The target is a cystatin domain-containing protein from Ancylostoma ceylanicum.

Target sequence: MKTLVVILALCGLAYATNCPNLSEITKEDIDNVNTVALVTVSHAKGNVYKLNYAKYFDVTKTPPPTEYEHSRTLTIECGNKLEDFDYILGCKTETIDCKFARRYDKLTPEEKKLLKIEQ

Starting nanobody, numbered sequentially along the chain: DVQLQESGGGLVQAGGSLRLSCAASGSISSFYLIGWWRQAPGKEREFVARIDEPGIIDLADSVKGRFTISIDSAENTLALQMNRLKPEDTAVYYCFAVKGNTYWGQGTQVTVSS

The two are predicted to dock like this:
């Protein structure tokens, strides 16, 4: 019984890590990730989404990759929902630990400035 | 801002081909991405194909091997060559681009009869 409880607690902690925030991006959000990318989202099944990567932004401590997988999947583990739309996706570890997902068409001028997006 | 205008839609029998074009008012090669989406009656908008800034092409699984996307830099147009068309490809096709803002064309109807 006690051994089983310890195992469940560890599994629970690992299970609840991939929950990107959908609200306005802050400088703190950018400072907490290693990659920031423009992705096209399409819903696959339930809480699983297909991502098509278009561009990495050079706004974190980590230089953008020169070669990368353009198609990945994202599983959201917290009930947040993505739409079939373009997003700015910020991840500490790509698709495993994503911290924010912001609809591209809702970016404010300040957000575009943080992301070095041409205005 | 950027204006996008689609052309080339129409009625075609299953197994046929169509070529869609999208004329852009700004330099098409300067977009972060440019591509095609479609919307069938009563369905959500669906990704079809895109080209990103480095020139990498992505296609929806449902159109791989049948559709080809390309840019004609001299004409400043985006093209979608659609081969082996199926009734399921019936939709309004939209040109879509991302640069600073997002931009949509007006759409062009593609109808595939069985």
């Amino acid at each position: 019984m006690k051994t089983l409880v310890v195992i469940l607690a560890l599994c629970g902690l690992a299970y609840a890590t991939n929950c990107p925030n959908l609200s306005e991006i802050t400088k703190e959000d950018i400072d907490n990730v290693n990659t920031v990318a423009l992705v096209t989202v399409s819903h696959a099944k339930g809480n699983v989404y297909k991502l098509n990567y278009a561009k990495y932004f050079d706004v974190t401590k980590t230089p953008p990759p020169t070669e990368y997988e353009h198609s990945r999947t994202l599983t959201i583990e917290c009930g947040n929902k993505l739409e079939d739309f373009d997003y700015i996706l910020g991840c500490k570890t790509e698709t495993i630990d994503c911290k924010f997902a912001r609809r591209y068409d809702k970016l404010t001028p300040e957000e575009k400035k943080l992301l070095k997006i041409e205005q | 801002d950027v204006q996008l205008q689609e052309s080339g839609g129409g009625l075609v029998q299953a197994g046929g081909s169509l070529r869609l074009s999208c004329a852009a008012s700004g330099s098409i090669s300067s977009f972060y991405l440019i591509g095609w989406w479609r919307q069938a009656p009563g369905k959500e908008r669906e990704f079809v194909a895109r080209i990103d800034e480095p020139g990498i092409i992505d296609l929806a699984d449902s159109v791989k091997g049948r559709f080809t996307i390309s840019i004609d830099s001299a004409e400043n147009t985006l093209a979608l060559q659609m081969n082996r068309l199926k009734p399921e490809d019936t939709a309004v096709y939209y040109c879509f681009a991302v640069k600073g803002n997002t931009y949509w064309g007006q759409g062009t109807q593609v109808t595939v009869s069985s």

All structures and binding outcomes described here are computed predictions, and none has been measured.

## Mutant 1: positions 33 and 100

Leu33→Arg replaces a CDR1 leucine resting on target Leu38. Gly100→Ser replaces a CDR3 glycine whose backbone hydrogen-bonds to target Tyr104 and Lys112. The mutant badly underperforms the starting design in silico, with no reliable pose. A charge beside a hydrophobic contact may be costly, though either swap could be responsible.

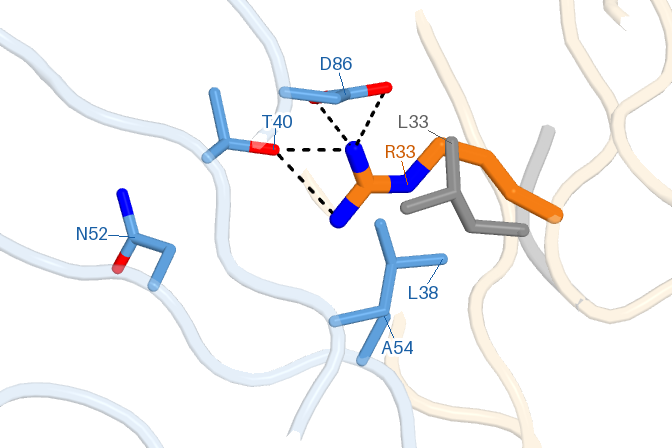
Leu33→Arg near target Leu38, Thr40 and Asp86, with the old side chain gray, the new one orange and target residues blue. Only one of the repeated predictions is pictured each time, with dashes for its possible hydrogen bonds; the text goes by what most predictions agree on, which may be fewer bonds.

## Mutant 2: positions 33 and 50

Leu33→Val shortens the side chain on target Leu38. Arg50→Thr removes a CDR2 arginine that touches target Asn52 and Ala54 and hydrogen-bonds to the target backbone at Asn52 and Tyr53. A much weaker binder is expected, and its placement is uncertain. Both replacements may be too short to reach their partners.

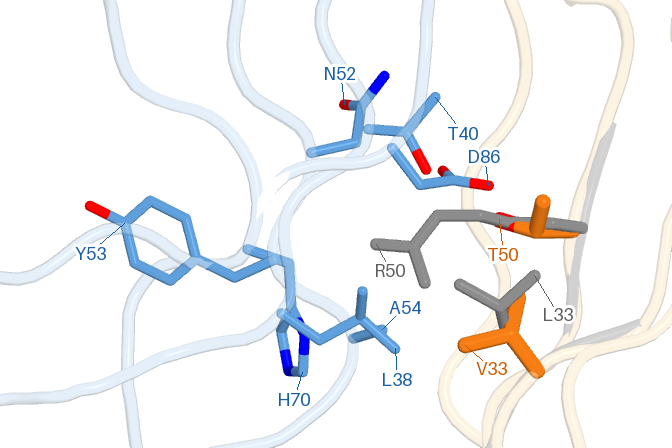
Arg50→Thr and Leu33→Val, overlaid on the parent's pose, near target Leu38, Asn52 and Tyr53.

## Mutant 3: positions 99 and 100

In CDR3, Lys99→Gly removes a lysine that only grazes target Tyr104 and Glu118, while Gly100→Arg replaces the glycine bonded to target Tyr104 and Lys112. The pair outperforms the start in silico and becomes the parent sequence.

Gly99 now makes the backbone hydrogen bond to target Tyr104. Arg100 keeps the one to target Lys112 and lies against target Gln119. Binder Tyr32 also gains contact with target Tyr104, and binder Thr102 with target Asp105. Moving the flexible glycine may let the loop settle more closely.

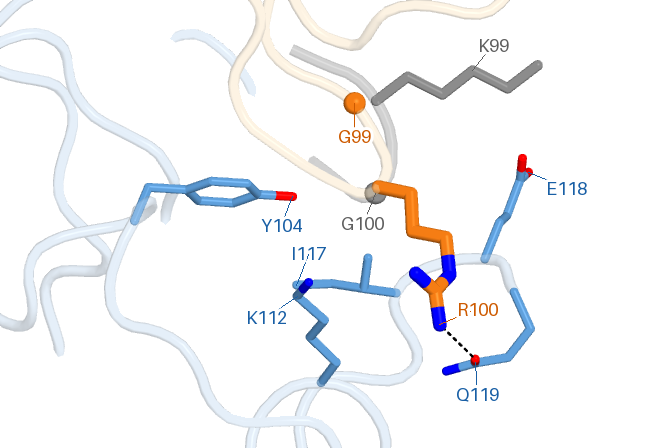
Lys99→Gly and Gly100→Arg with target Tyr104, Lys112 and Gln119.

## Mutant 4: position 101

Asn101→Asp puts a charge on the CDR3 residue that hydrogen-bonds to target Lys112. Predicted binding is essentially unchanged, so the parent sequence stays. Asp101 forms a salt bridge with that lysine, while binder Arg50 loses a contact with target Thr40. The bridge may add little over the hydrogen bond.

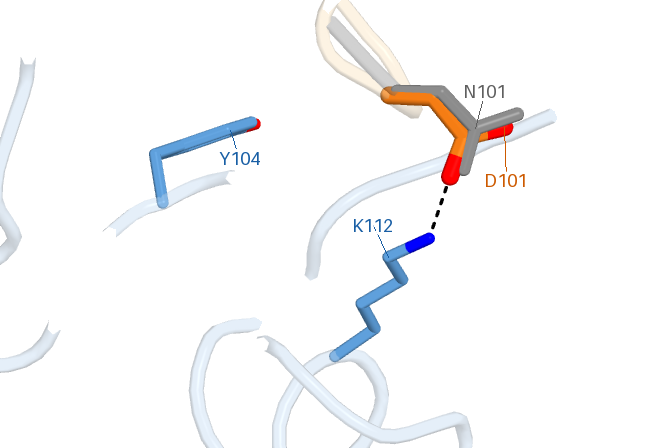
Asn101→Asp beside target Tyr104 and Lys112.

## Mutant 5: positions 33 and 100

Leu33→Phe enlarges the residue on target Leu38, and Arg100→Lys replaces the arginine touching target Lys112 and Gln119. In silico, this mutant falls far below the parent sequence and has no dependable pose. The rigid ring seems a likelier cause than the conservative lysine.

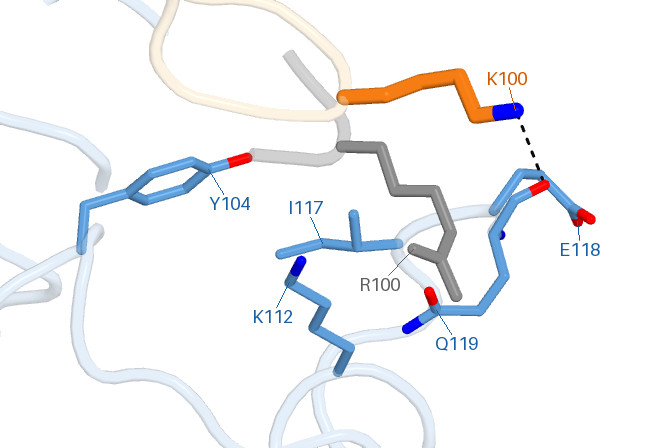
Arg100→Lys near target Lys112, Glu118 and Gln119.

## Mutant 6: positions 32 and 58

Tyr32→Trp enlarges a CDR1 ring seated against target Leu38, Lys55, Phe57 and Tyr104. Asp58→Phe removes a CDR2 hydrogen bond to target Asn52. The mutant is expected to be a weaker binder.

Trp32 keeps the old partners and adds target Ile117, while Phe58 touches target Asn52 and His70. However, binder Arg50 loses its bond to the backbone of target Tyr53, and binder Asp52 and Val98 leave target Ala54 and Leu38, respectively. The extra bulk may displace neighboring contacts.

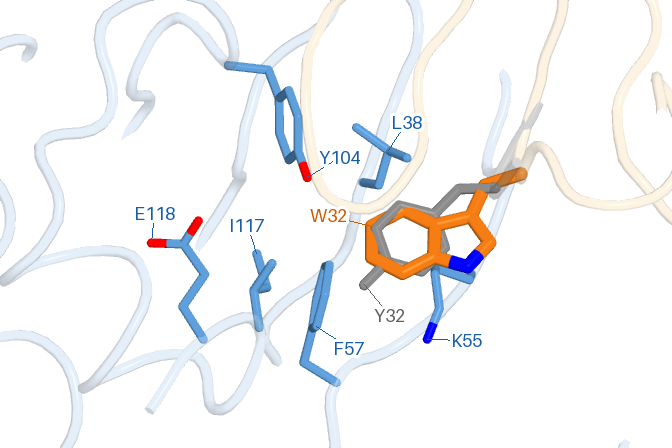
Tyr32→Trp among target Leu38, Phe57, Tyr104 and Ile117.

## Mutant 7: positions 32 and 58

Tyr32→Asn takes the ring away from the patch around target Phe57, and Asp58→Phe again removes the bond to target Asn52. This combination underperforms severely in silico, with no trustworthy pose. It differs from mutant 6 only at position 32, suggesting that a small polar residue suits this largely hydrophobic patch less than an aromatic one.

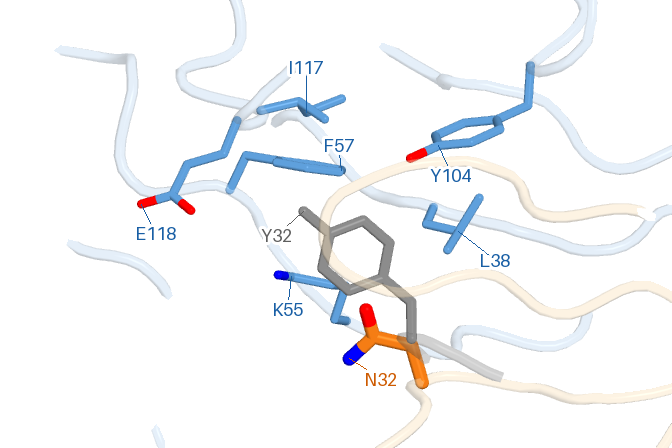
Tyr32→Asn near target Leu38, Lys55, Phe57 and Tyr104.

## Mutant 8: positions 96 and 101

Phe96→Leu changes a CDR3 residue lying against target Asp86, and Asn101→Val replaces the hydrogen-bond partner of target Lys112. Far weaker binding is expected, and no clear pose emerges. Valine's side chain cannot accept a hydrogen bond, but the missing ring may matter too.

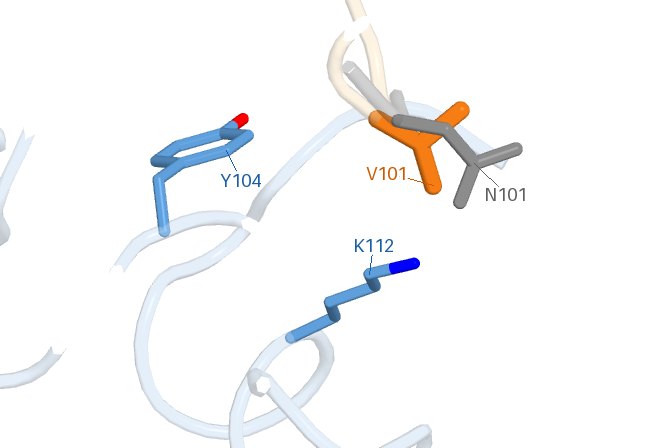
Asn101→Val, overlaid on the parent's pose, beside target Tyr104 and Lys112.

## Mutant 9: positions 32 and 50

Tyr32→Val shrinks the residue on the target's Phe57 patch. Arg50→Gln replaces the arginine spanning target Thr40, Asn52, Tyr53 and Ala54. The mutant underperforms by a wide margin in silico and cannot be placed reliably, plausibly because two anchors are shortened at once.

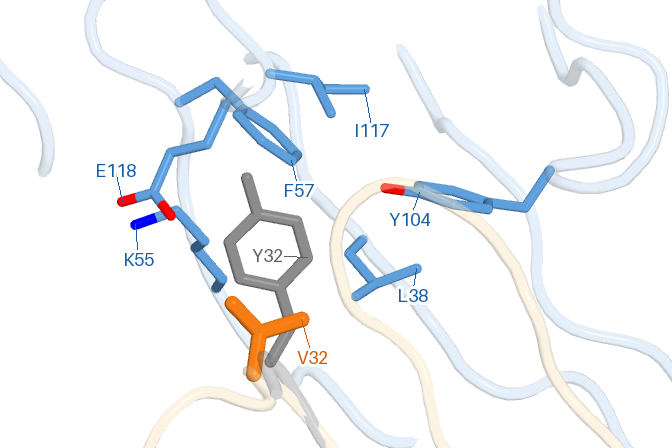
Tyr32→Val, overlaid on the parent's pose, near target Leu38, Lys55 and Phe57.

## Mutant 10: position 100

Arg100→Lys now comes alone, at the residue contacting target Lys112 and Gln119. It performs on a par with the parent sequence in silico and is not kept. The backbone bond to target Lys112 survives, though the contact with target Gln119 goes, as does binder Arg50's with target Thr40. This tolerance points to Leu33→Phe as the main problem in mutant 5.

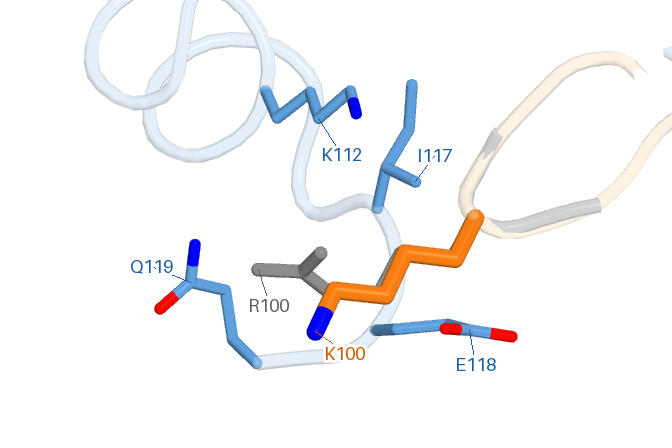
Arg100→Lys beside target Lys112, Ile117 and Gln119.

## Mutant 11: positions 32 and 50

Tyr32→Leu replaces the ring on target Leu38, Lys55, Phe57 and Tyr104, while Arg50→Phe removes the side chain bonded to the target backbone. The result is expected to be a much weaker binder.

The pose shifts, leaving Leu32 on only target Lys55 and Phe57, and Phe50 on target Ala54. Binder Leu33 leaves target Leu38, and framework Trp37 moves from target Asp84 and Phe85 to target Asn52. Hydrophobicity alone apparently cannot hold the original alignment.

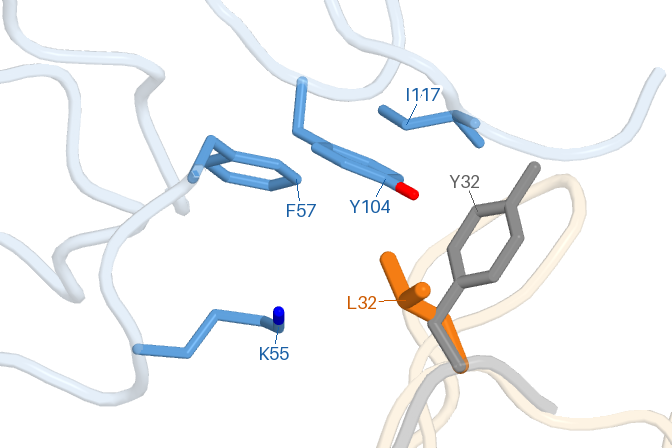
Tyr32→Leu, with the parent overlaid on the new pose, near target Lys55 and Phe57.

## Mutant 12: position 33

Leu33→Tyr is a lone swap at the residue touching target Leu38. It underperforms in silico. Tyr33 keeps that contact, reaches target Ala54 and hydrogen-bonds to target Thr40 and Asp86. Yet binder Tyr32, Arg50 and Asp52 lose contact with target Tyr104, Thr40 and Ala54, respectively. A ring here probably props the surrounding interface apart.

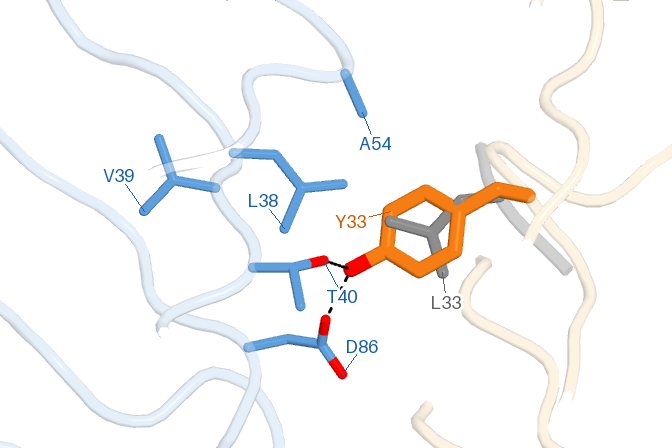
Leu33→Tyr among target Leu38, Thr40, Ala54 and Asp86.

## Mutant 13: positions 32 and 54

Tyr32→Pro removes the ring from the target's Phe57 patch, and Pro54→Asp changes a CDR2 residue that just brushes target Ala54. Predicted binding drops sharply, leaving the pose unresolved. Besides the loss of aromatic packing, adding one proline and removing another could reshape both loops.

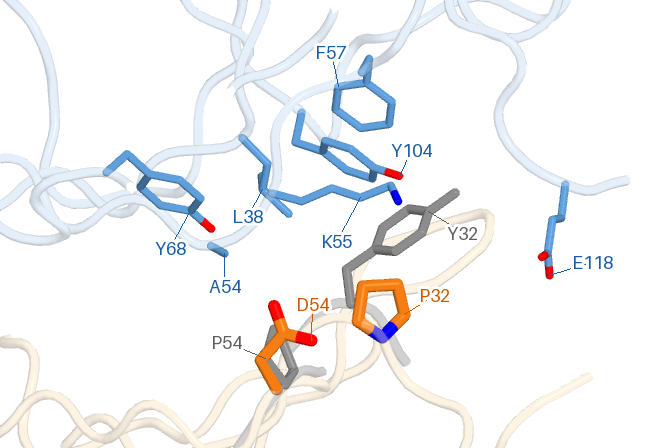
Tyr32→Pro and Pro54→Asp, overlaid on the parent's pose, near target Ala54, Lys55 and Phe57.

## Mutant 14: positions 33 and 102

Leu33→Arg, at the contact with target Leu38, is paired with Thr102→Tyr, at a CDR3 contact with target Asp105. The mutant greatly underperforms in silico and lacks a credible pose. Suspicion falls on Arg33, which it shares with mutant 1, although neither mutant isolates it.

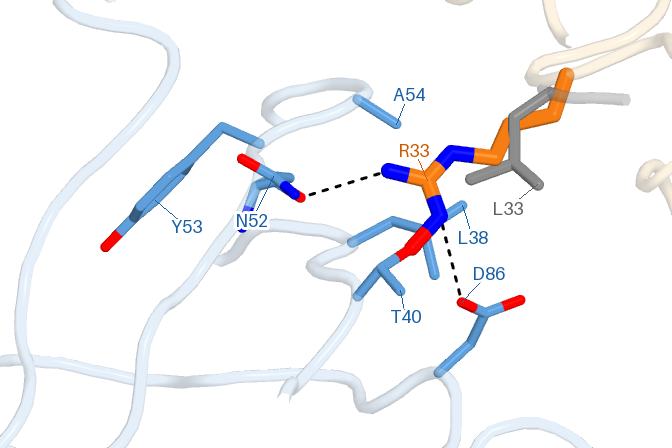
Leu33→Arg near target Leu38, Thr40 and Ala54.

## Mutant 15: position 59

Leu59→Lys alters a CDR2 residue in marginal contact with target Lys50. Binding is expected to be about the same, and the parent sequence stands. Lys59 finds no lasting partner, and binder Arg50 loses contact with target Thr40. The position appears peripheral.

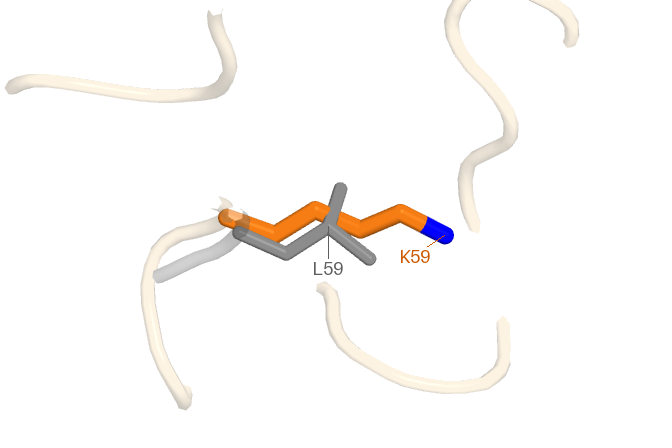
Leu59→Lys, with no target residue near enough to draw.

## Mutant 16: positions 32 and 56

Tyr32→Phe removes the hydroxyl from the ring on the target's Phe57 patch. Ile56→His changes the CDR2 residue against target His70. The mutant roughly matches the parent sequence in silico and is not carried forward. Both residues keep their partners, though binder Thr102 slips off target Asp105. At position 32, the ring seems to matter more than the hydroxyl.

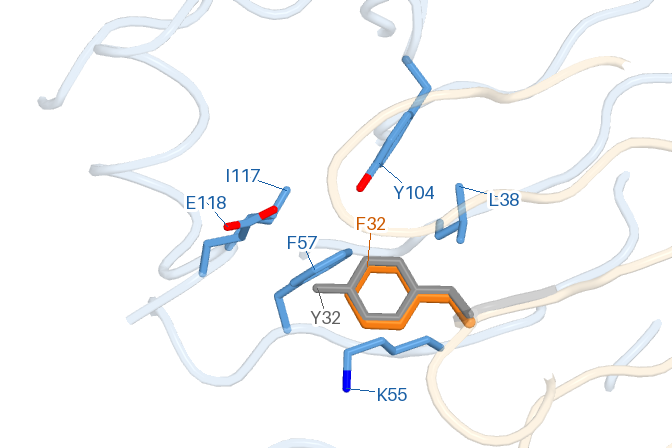
Tyr32→Phe among target Leu38, Lys55, Phe57 and Tyr104.

## Mutant 17: position 52

Asp52→Thr replaces a CDR2 acid resting against target Ala54. This mutant is expected to be a stronger binder and becomes the parent sequence. Thr52 touches the same alanine, so the contacts do not explain the gain. A neutral residue may be easier to bury beside a methyl group.

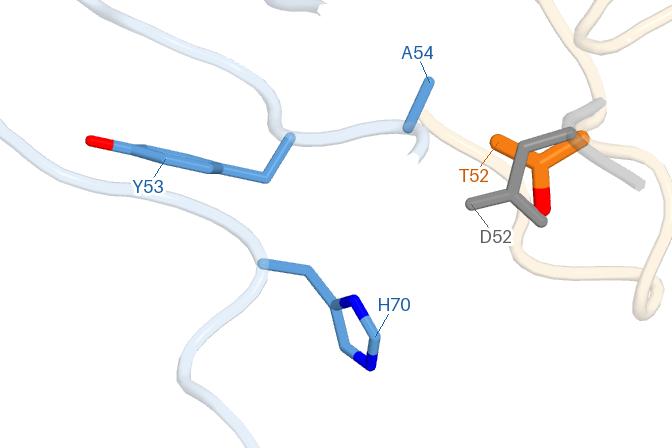
Asp52→Thr near target Tyr53, Ala54 and His70.

## Mutant 18: positions 101 and 102

Asn101→Asp changes the hydrogen-bond partner of target Lys112, and Thr102→Tyr enlarges a residue now only skimming target Tyr104 and Asp105. Together they outperform the parent sequence in silico, and both are carried forward.

Asp101 forms a salt bridge with target Lys112. Tyr102 lies against target Phe85, Asp86, Tyr104 and Asp105 and hydrogen-bonds to that Asp86, although binder Arg45 now sits near the like-charged target Arg103. Since Asn101→Asp alone made little difference earlier, the tyrosine probably drives the gain, perhaps with the aspartate's help. This further implicates Arg33 in mutant 14.

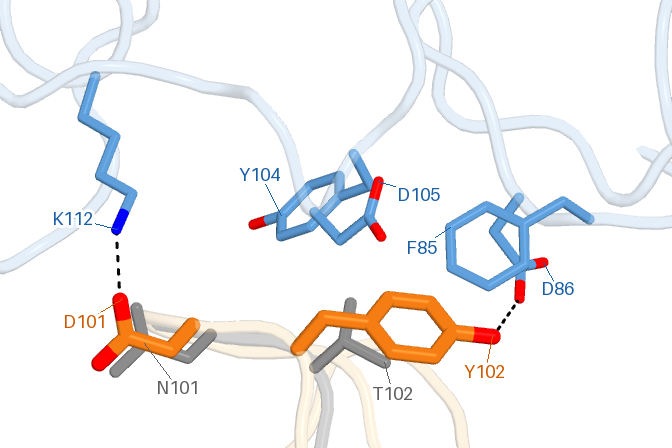
Thr102→Tyr and Asn101→Asp with target Phe85, Asp86, Tyr104, Asp105 and Lys112.

## Mutant 19: positions 32 and 33

Tyr32→Asn removes the ring from the target's Phe57 patch, and Leu33→Val shortens the residue on target Leu38 and Ala54. A far weaker binder is predicted. Asn32 retains only target Leu38, and Val33 hardly reaches the surface. Binder Arg50 gains packing against target Thr40, apparently too little to offset the loosened CDR1.

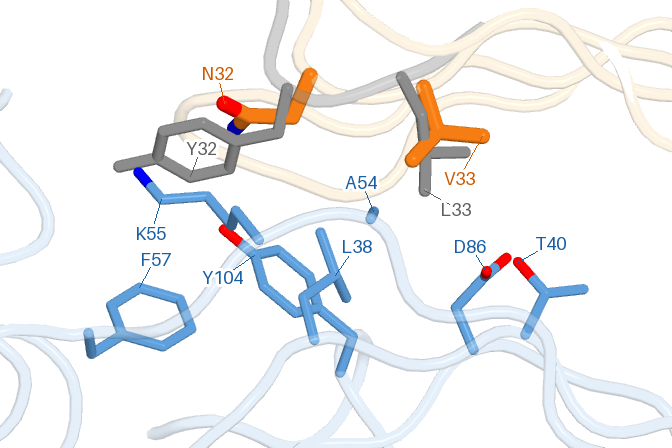
Tyr32→Asn and Leu33→Val near target Leu38, Ala54, Phe57 and Tyr104.

## What this target wants from a binder

The best design is mutant 18, which far outperforms the start in silico and has a confidently predicted interface. It carries Asp52→Thr, Lys99→Gly, Gly100→Arg, Asn101→Asp and Thr102→Tyr.

Final sequence: DVQLQESGGGLVQAGGSLRLSCAASGSISSFYLIGWWRQAPGKEREFVARITEPGIIDLADSVKGRFTISIDSAENTLALQMNRLKPEDTAVYYCFAVGRDYYWGQGTQVTVSS

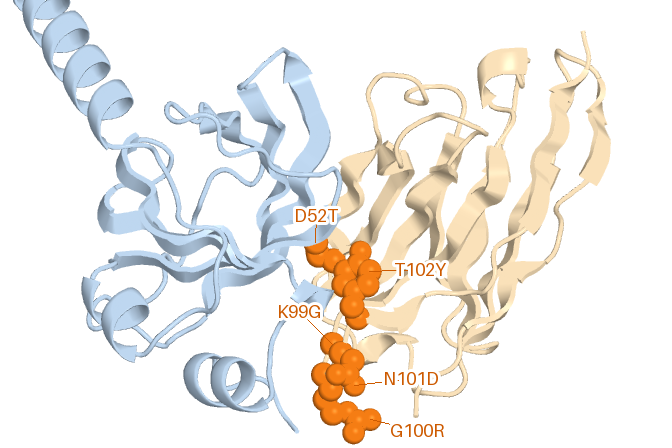
The final complex, with the target pale blue, the binder pale orange and side chains that differ from the start as orange spheres.

In CDR1, the predictions favor tyrosine or phenylalanine at 32, against target Leu38, Lys55, Phe57 and Tyr104, with leucine at 33. In CDR2, they favor arginine at 50 to hydrogen-bond to the target backbone at Asn52 and Tyr53, and threonine over aspartate at 52.

In CDR3, they favor glycine at 99 followed by arginine or lysine, giving backbone bonds to target Tyr104 and Lys112. Position 101 suits an acceptor for that target lysine, and 102 a tyrosine reaching target Phe85 and Asp86. The binder's framework residues Trp37, Arg45, Phe47 and Trp104 also cover the area around target Thr40 and Phe85, but no mutant tests them.

The predictions argue against aromatic bulk at 33, where added contacts can come at the neighbors' expense. On the evidence of paired swaps only, they also disfavor arginine or valine at 33, non-aromatic residues at 32, and replacing binder Arg50.